Client: What is the target, and where does the binder sit?

Consultant: It is a PadR family transcriptional regulator from an Aquificota bacterium. The site spans helices, strands and loops, mixing aromatic side chains with several arginines.

Client: Here is the target sequence: MEVTVGPHGWGYGGGWGKRGEWMALWVLVMVAEGPVHGYEILTRLREAGIPLNPGTLYRTLRTLEAQGLVESRWVMCGGPARRLYRITPQGWAHLRELRDLLQEQKRALEEVMERINKLG

And the starting minibinder: QLSEEELNFDEEELKDFALEMLSMEEAYKNKKGFKEFAEEALEEIRIAIKNLTKKNPGAKTKFSDIEKEKEKIVEEAQ

Computed backbone of the complex, before any changes:
């Protein structure tokens, strides 16, 4: 049995793979909660205890947009334009699929924890 | 997929990343915490320019405006 040990809080920075999937999930959720600018997403992630580098956030948003899950527009309000992000219908469908997957993983974790607790 | 640590942006990605980061400055420069964000973004832009320049030595002249805007962000983020 190989065990990868490390603090796996709410999406700490670093490598790719499962961590990248958690980053994308959190970013997609933040965009789904309402149209937002990039800095607002960063602020909400920090409040949730998820540190994220600006470049990682940018790349994540570009990837989600390339996949059709979010869209963005430059908005001009008398100053420099700012990019506004919003979720697409495909993004909503993706969130529902992820929710279902996460619910199954949660049930599996609860079963394992119950069995461990009975051993003690 | 590209590793966050490598920041291997092509020229158009770098311009777009830099432009988005710089466009936030007027809206957020007075927000608590924005200074730290701006400093991190500037460092990532510097690394991305270095990586791109290694691949395309002439590309640095096309990013002279980015260097100027980087200096502005540093001054405002003090």
């Amino acid at each position: 049995m190989e065990v990868t040990v490390g603090p796996h809080g709410w999406g700490y920075g670093g490598g790719w793979g499962k961590r990248g999937e958690w980053m994308a999930l959190w970013v997609l959720v933040m965009v789904a909660e309402g149209p937002v600018h990039g800095y607002e997403i960063l602020t909400r992630l920090r409040e949730a205890g998820i540190p994220l580098n600006p470049g990682t956030l940018y790349r994540t948003l570009r990837t989600l947009e390339a996949q059709g899950l979010v869209e963005s527009r430059w908005v001009m309000c008398g100053g420099p334009a700012r990019r506004l992000y919003r979720i697409t219908p495909q993004g909503w469908a993706h969130l529902r699929e992820l929710r279902d997957l996460l619910q199954e993983q949660k049930r599996a974790l609860e079963e394992v924890m119950e069995r461990i607790n009975k051993l003690g | 997929q590209l590793s966050e640590e490598e920041l291997n942006f092509d020229e158009e990605e770098l311009k777009d990343f830099a432009l988005e980061m710089l466009s936030m400055e007027e809206a957020y420069k007075n927000k608590k915490g924005f200074k730290e964000f701006a400093e991190e973004a500037l460092e990532e832009i510097r690394i991305a320019i270095k990586n791109l320049t290694k691949k395309n030595p002439g590309a640095k002249t096309k990013f002279s405006d980015i260097e100027k805007e980087k200096e502005k962000i540093v001054e405002e983020a003090q």

How is each mutant judged?

Consultant: Against the working design, the best one so far, on which each edit is made. All structures and binding outcomes here come from computed predictions, not measurements.

Client: What does p.Ser3Asn do, in the binder's opening loop?

Consultant: Predicted binding is essentially unchanged. Neither serine nor asparagine keeps a lasting contact with the target, so Ser3 stays.

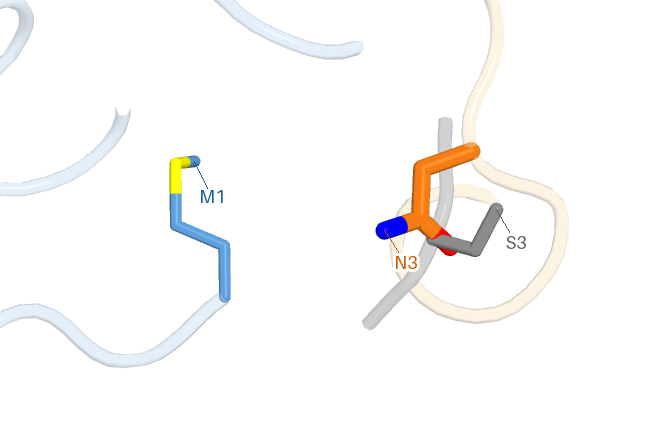
The p.Ser3Asn edit near target Met1, with the old binder overlaid on the new pose, the old side chain gray, the new one orange and the target blue. Throughout, dashed lines are the polar contacts of just the one model drawn; the description keeps to bonds found in a majority of the models.

Client: And p.Lys31Asp, in the loop after helix 1?

Consultant: The modelled interface improves. Lysine only grazes target Tyr39, whereas aspartate rests against it and forms a hydrogen bond. A short carboxylate plausibly suits the tyrosine hydroxyl better than a long, flexible amine does. Elsewhere, binder Tyr28 gains packing against target Glu40, while binder Phe9 loses target Tyr58. Asp31 joins the working design.

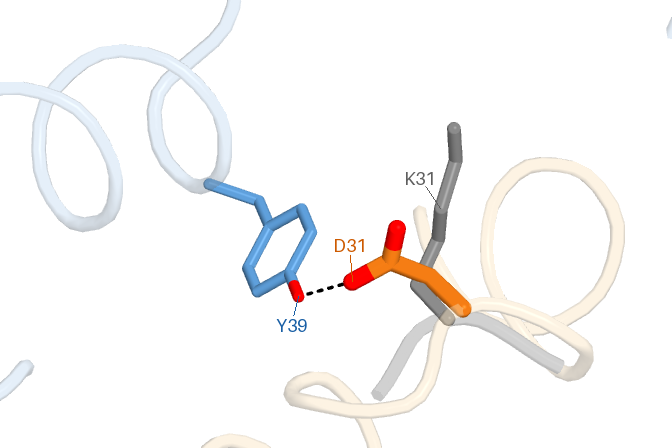
The p.Lys31Asp edit beside target Tyr39.

Client: How does p.Met24Phe fare, in helix 1?

Consultant: It is predicted to boost binding. Both side chains lie against target Gly38, Tyr39 and Arg82, but a flat, rigid ring probably covers this patch better, since glycine leaves the backbone accessible. Binder Ser23 also shifts from target Trp74 to Arg82, binder Phe9 regains target Tyr58, and binder Glu6 gains a backbone hydrogen bond with target Arg59. Phe24 is carried forward.

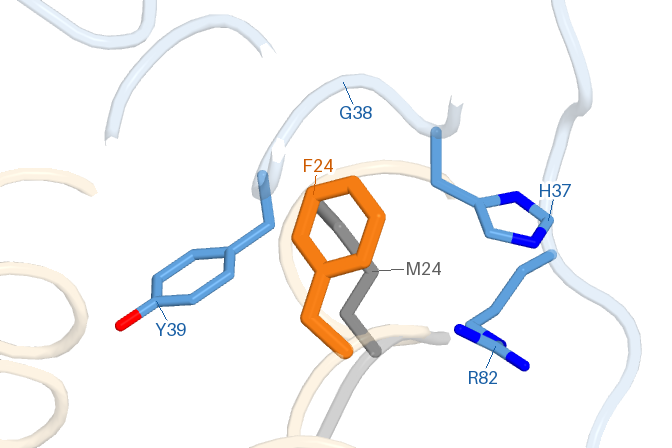
The p.Met24Phe edit with target His37, Gly38, Tyr39 and Arg82.

Client: What about p.Ala27Pro, further along that helix?

Consultant: This mutant comes out behind in the prediction. Proline keeps alanine's contact with target Arg82 and adds target Pro80, and contacts with target Thr56 and Met76 appear elsewhere. Those gains don't explain the result; proline, lacking a backbone amide hydrogen, may strain the helix. Ala27 stays.

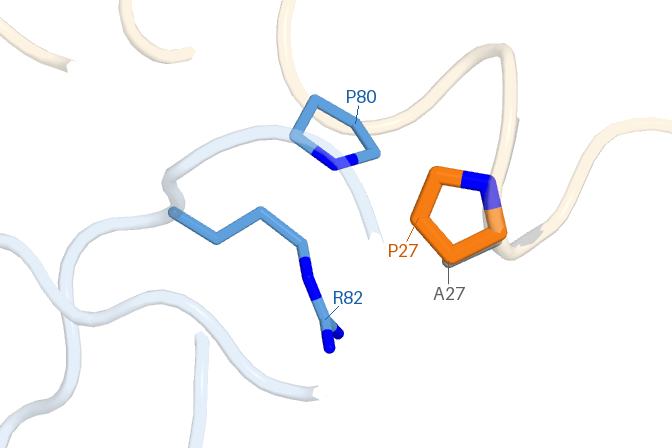
The p.Ala27Pro edit beside target Pro80 and Arg82.

Client: And p.Glu40Tyr, in the binder's helix 2?

Consultant: The modelled interface deteriorates sharply. Binder Glu40 touches target Pro54 and forms a salt bridge with target Arg46. Tyrosine meets target Asn53 and Pro54 but cannot pair charges, and binder Glu6 loses a hydrogen bond to target Thr56. Lost charge or added bulk could be responsible, and the edit is dropped.

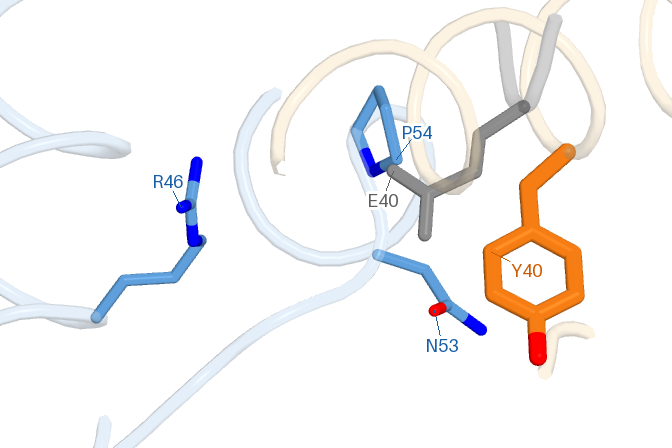
The p.Glu40Tyr edit with target Arg46, Asn53 and Pro54.

Client: What happens next door, with p.Ala41Arg?

Consultant: It is predicted to destabilize the complex severely. Alanine's methyl group sits against target Pro54, where a long, charged side chain probably has no room. The mutant cannot be placed reliably, so its contacts are unknown. Ala41 remains.

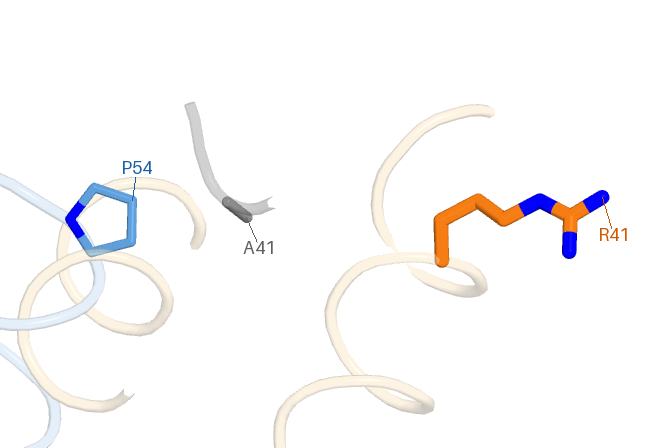
The p.Ala41Arg edit near target Pro54, with the mutant overlaid on the earlier design's pose.

Client: Back in helix 1, what does p.Tyr28Phe do?

Consultant: It comes out about level in the prediction. The ring still lies against target Tyr39 and Glu40, although the hydrogen bonds to target Glu40 and Arg82 disappear with the hydroxyl. That suggests they add little overall, perhaps because water can replace them. The working design keeps Tyr28.

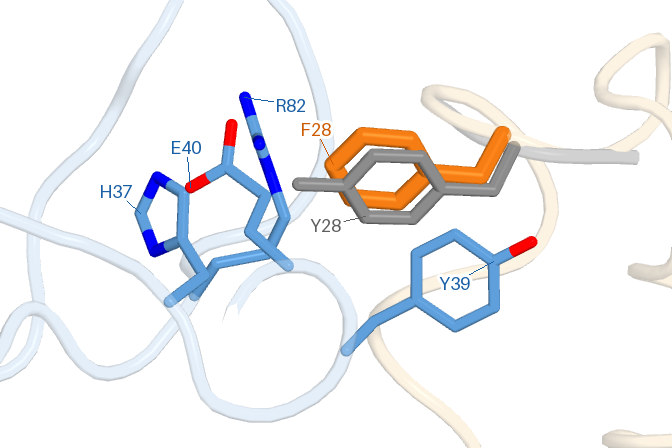
The p.Tyr28Phe edit with target His37, Tyr39, Glu40 and Arg82.

Client: And p.Glu26Leu, in the same helix?

Consultant: The modelled interface holds steady. Either residue leans on target Pro80, so this contact seems indifferent to charge. Extra packing elsewhere, against target Trp74 and Arg82, brings no evident benefit. Glu26 stays.

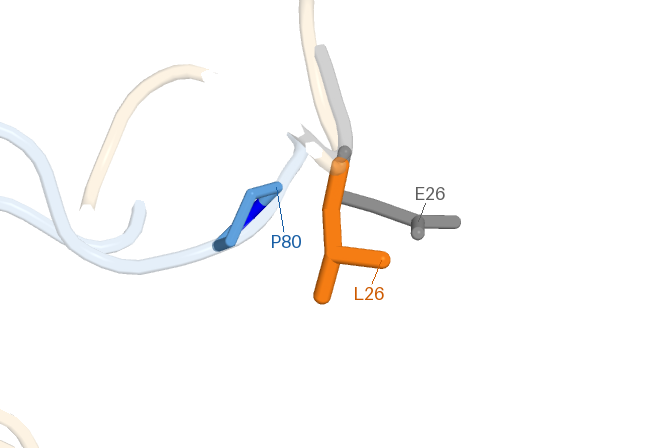
The p.Glu26Leu edit beside target Pro80.

Client: How about p.Phe24Ile?

Consultant: It is predicted to impair binding greatly. Phenylalanine spans target Gly38, Tyr39 and Arg82, while isoleucine reaches only Tyr39. Being hydrophobic is apparently not enough: isoleucine is shorter, branches close to the backbone and offers no flat face. Phe24 is retained.

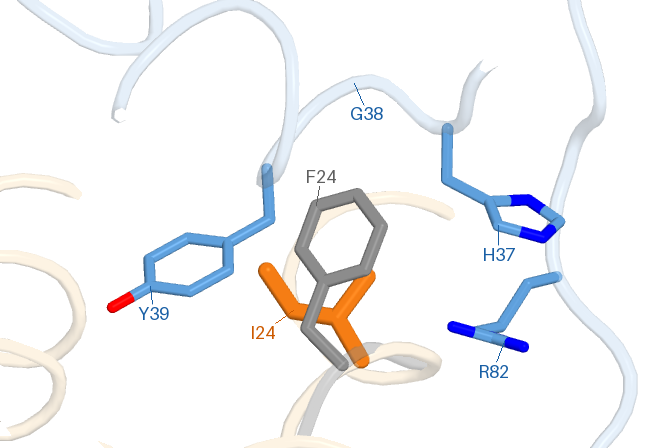
The p.Phe24Ile edit with target His37, Gly38, Tyr39 and Arg82.

Client: What does p.Phe17Leu do, earlier in helix 1?

Consultant: The mutant falls far behind in the prediction. Binder Phe17 covers target Pro54, Gly55 and Tyr58, a patch of rings and exposed backbone that should suit an aromatic side chain. Leucine may cover too little of it, though no dependable arrangement emerges to show this. The edit is discarded.

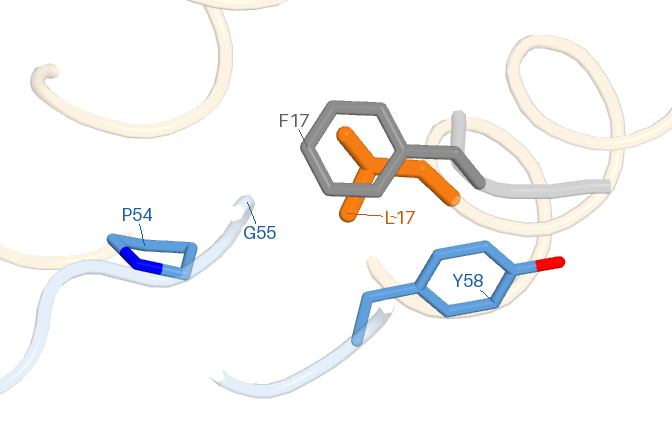
The p.Phe17Leu edit with target Pro54, Gly55 and Tyr58.

Client: And p.Phe17Ile?

Consultant: This too is predicted to diminish binding steeply, and the binder's placement is again uncertain. With neither aliphatic residue able to stand in for phenylalanine, the ring's size and shape probably matter. Phe17 stays.

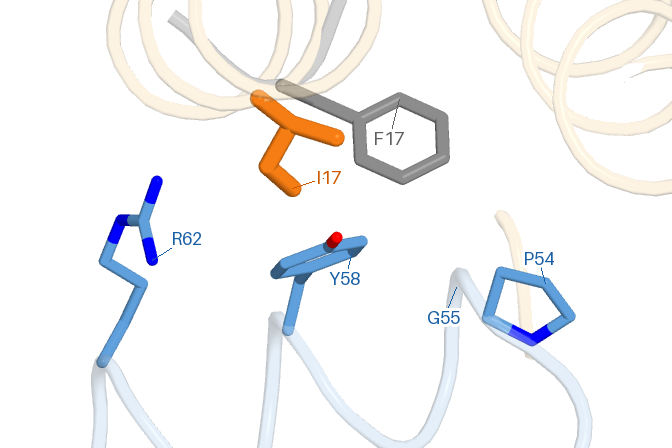
The p.Phe17Ile edit with target Pro54, Gly55, Tyr58 and Arg62.

Client: What about p.Phe24Leu?

Consultant: The modelled interface deteriorates, though less than with isoleucine here. Leucine holds on to target Tyr39 and Arg82 but misses Gly38. Methionine and phenylalanine both reach all of these, so coverage seems important, with the ring fitting best. The working design keeps Phe24.

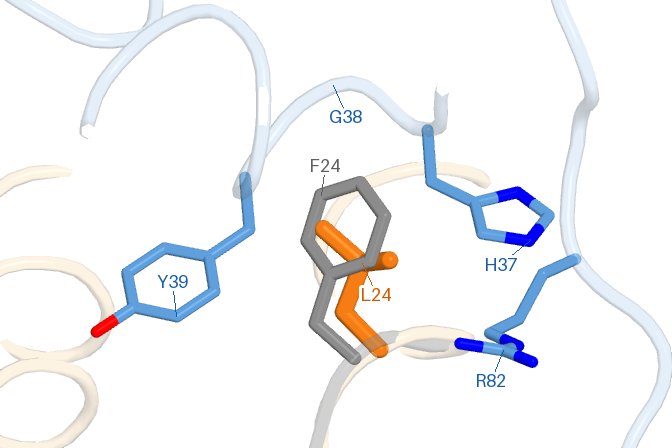
The p.Phe24Leu edit with target His37, Gly38, Tyr39 and Arg82.

Client: How does p.Leu19Phe fare, also in helix 1?

Consultant: Predicted binding hardly moves. Leucine and phenylalanine both touch target Trp74, and the larger ring finds no further partner. Pairing two aromatics is no automatic gain, and Leu19 remains.

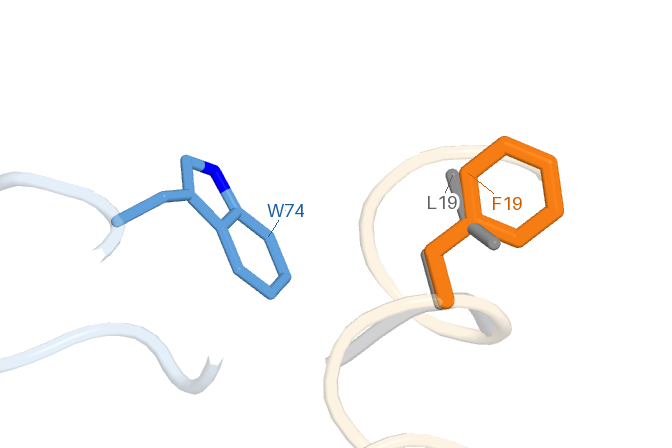
The p.Leu19Phe edit beside target Trp74.

Client: And p.Glu13Phe, near the start of that helix?

Consultant: It is predicted to destabilize the complex markedly. Binder Glu13 forms a salt bridge with target Arg59, which an uncharged ring cannot reproduce. That loss is a likely cause, but the mutant's geometry is too uncertain to read. Glu13 stays.

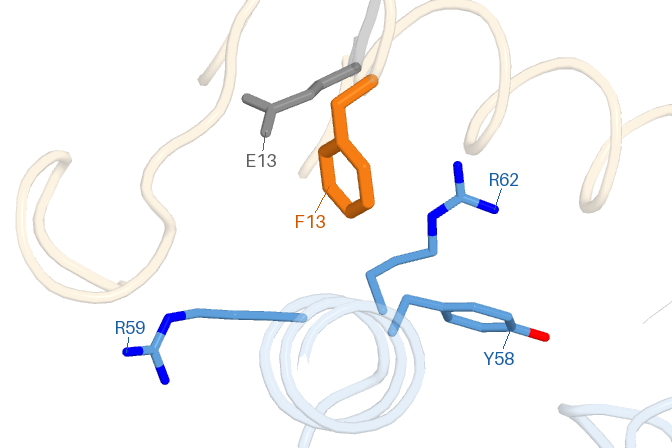
The p.Glu13Phe edit with target Tyr58, Arg59 and Arg62.

Client: What happens with p.Glu20Trp, in the middle of helix 1?

Consultant: The prediction puts it far behind. Glutamate nestles against target Trp74, Arg83 and Tyr85, with a salt bridge to the arginine and a hydrogen bond to the tyrosine. Tryptophan still bonds to that tyrosine and reaches target Pro54, Leu57 and Tyr58, but gives up the salt bridge and the Trp74 contact. Binder Ser23 and Phe24 also lose target Arg82. The new packing apparently cannot repay the missing charge and disturbed neighbours, so Glu20 is kept.

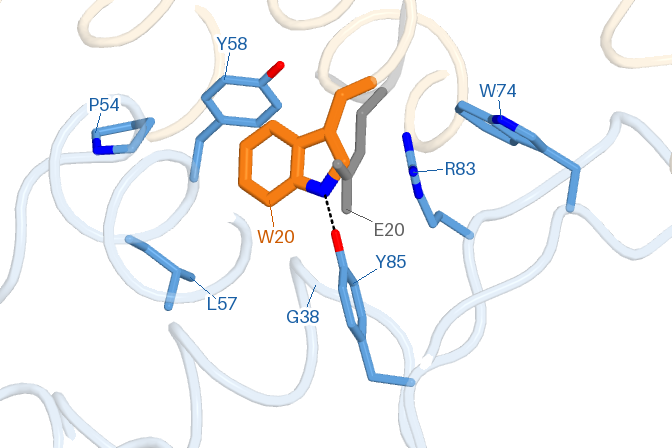
The p.Glu20Trp edit with target Pro54, Leu57, Tyr58, Trp74, Arg83 and Tyr85.

Client: And p.Gln78Leu, at the binder's C-terminus?

Consultant: The modelled interface is much the same. Either side chain merely brushes target Met76, probably too lightly for added hydrophobicity to count. Gln78 remains.

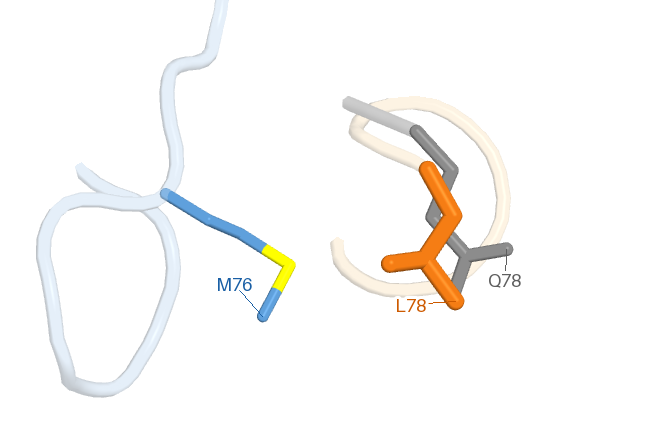
The p.Gln78Leu edit near target Met76.

Client: What does p.Glu44Gly do, in helix 2?

Consultant: It is predicted to impair binding badly. Glutamate touches target Pro54 and hydrogen-bonds to the backbone of target Gly55, whereas glycine holds no stable contact. Binder Tyr28 also loses its packing against target Glu40. Glycine may both remove an anchor and loosen the helix, and the edit is dropped.

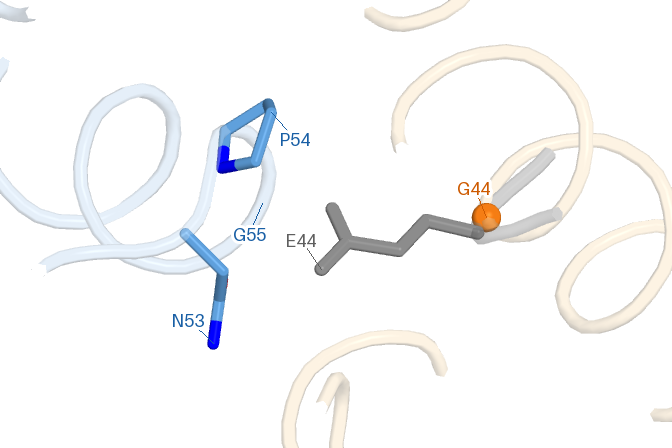
The p.Glu44Gly edit with target Asn53, Pro54 and Gly55.

Client: How about p.Lys70Met, in helix 3?

Consultant: This mutant comes out ahead in the prediction. Neither residue has a persistent contact with the target, and binder Glu40 even loses its salt bridge to target Arg46, so the contacts don't explain the gain. That bridge seems dispensable here, hinting that tyrosine at binder position 40 costs more than a charge pair. Met70 enters the working design.

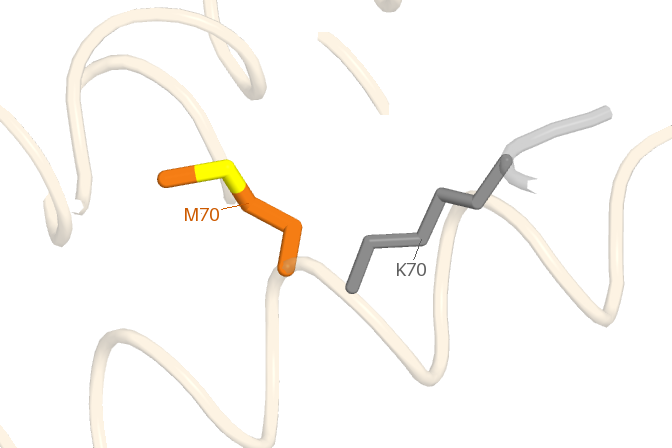
The p.Lys70Met edit, with the old binder overlaid on the new pose and no target residue near enough to draw.

Client: And p.Tyr28Met, in helix 1?

Consultant: It is predicted to diminish binding. Methionine retains target Tyr39 but loses the packing and hydrogen bonds with target Glu40 and Arg82. Binder Asn8, Phe24 and Asp31 also shed contacts, although helix 2 regains some with target Arg46 and Pro54. Since phenylalanine is tolerated here, the missing ring is the likelier cause. Tyr28 stays.

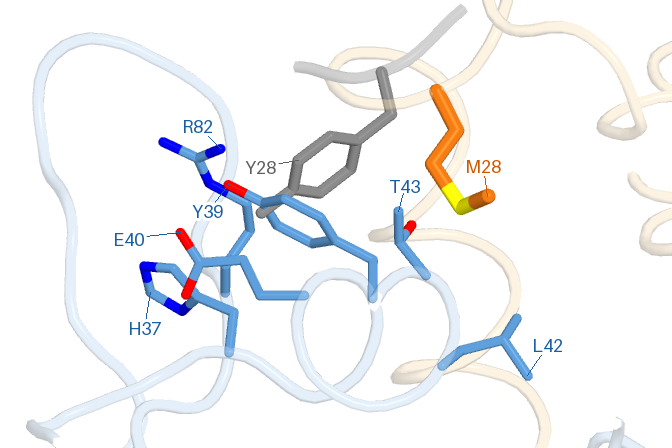
The p.Tyr28Met edit with target His37, Tyr39, Glu40, Leu42, Thr43 and Arg82.

Client: Which design is best overall?

Consultant: The one carrying p.Lys31Asp, p.Met24Phe and p.Lys70Met. It comes out far ahead of the start in the prediction, and its interface is modelled with confidence.

Its sequence is: QLSEEELNFDEEELKDFALEMLSFEEAYKNDKGFKEFAEEALEEIRIAIKNLTKKNPGAKTKFSDIEKEMEKIVEEAQ

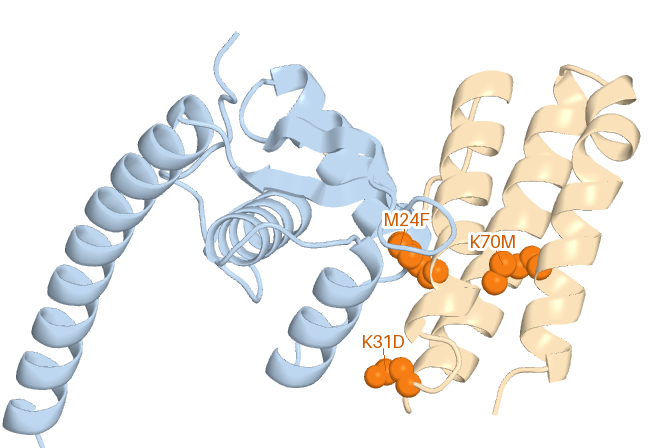
The final complex, with the target pale blue, the binder pale orange and the side chains that differ from the start as orange spheres.

Client: So what does this target want from a binder?

Consultant: The predictions favor aromatic rings along helix 1: binder Phe17 over target Pro54, Gly55 and Tyr58, binder Phe24 across target Gly38, Tyr39 and Arg82, and tyrosine or phenylalanine at binder position 28. Binder Phe34 and Phe37 also meet target Tyr39, though no edit tests them.

Around those rings, they favor acidic side chains: binder Glu13 and Glu20 paired with target Arg59 and Arg83, binder Asp31 bonded to target Tyr39, and binder Glu44 reaching the backbone of target Gly55. On the binder they also prefer a small residue at 41 and, for unclear reasons, methionine at 70, while positions 3, 19, 26 and 78 tolerate the edits tried.

They disfavor branched aliphatic residues at binder positions 17 and 24, methionine at 28, bulky rings replacing the glutamates at 13, 20 and 40, proline at 27 and glycine at 44.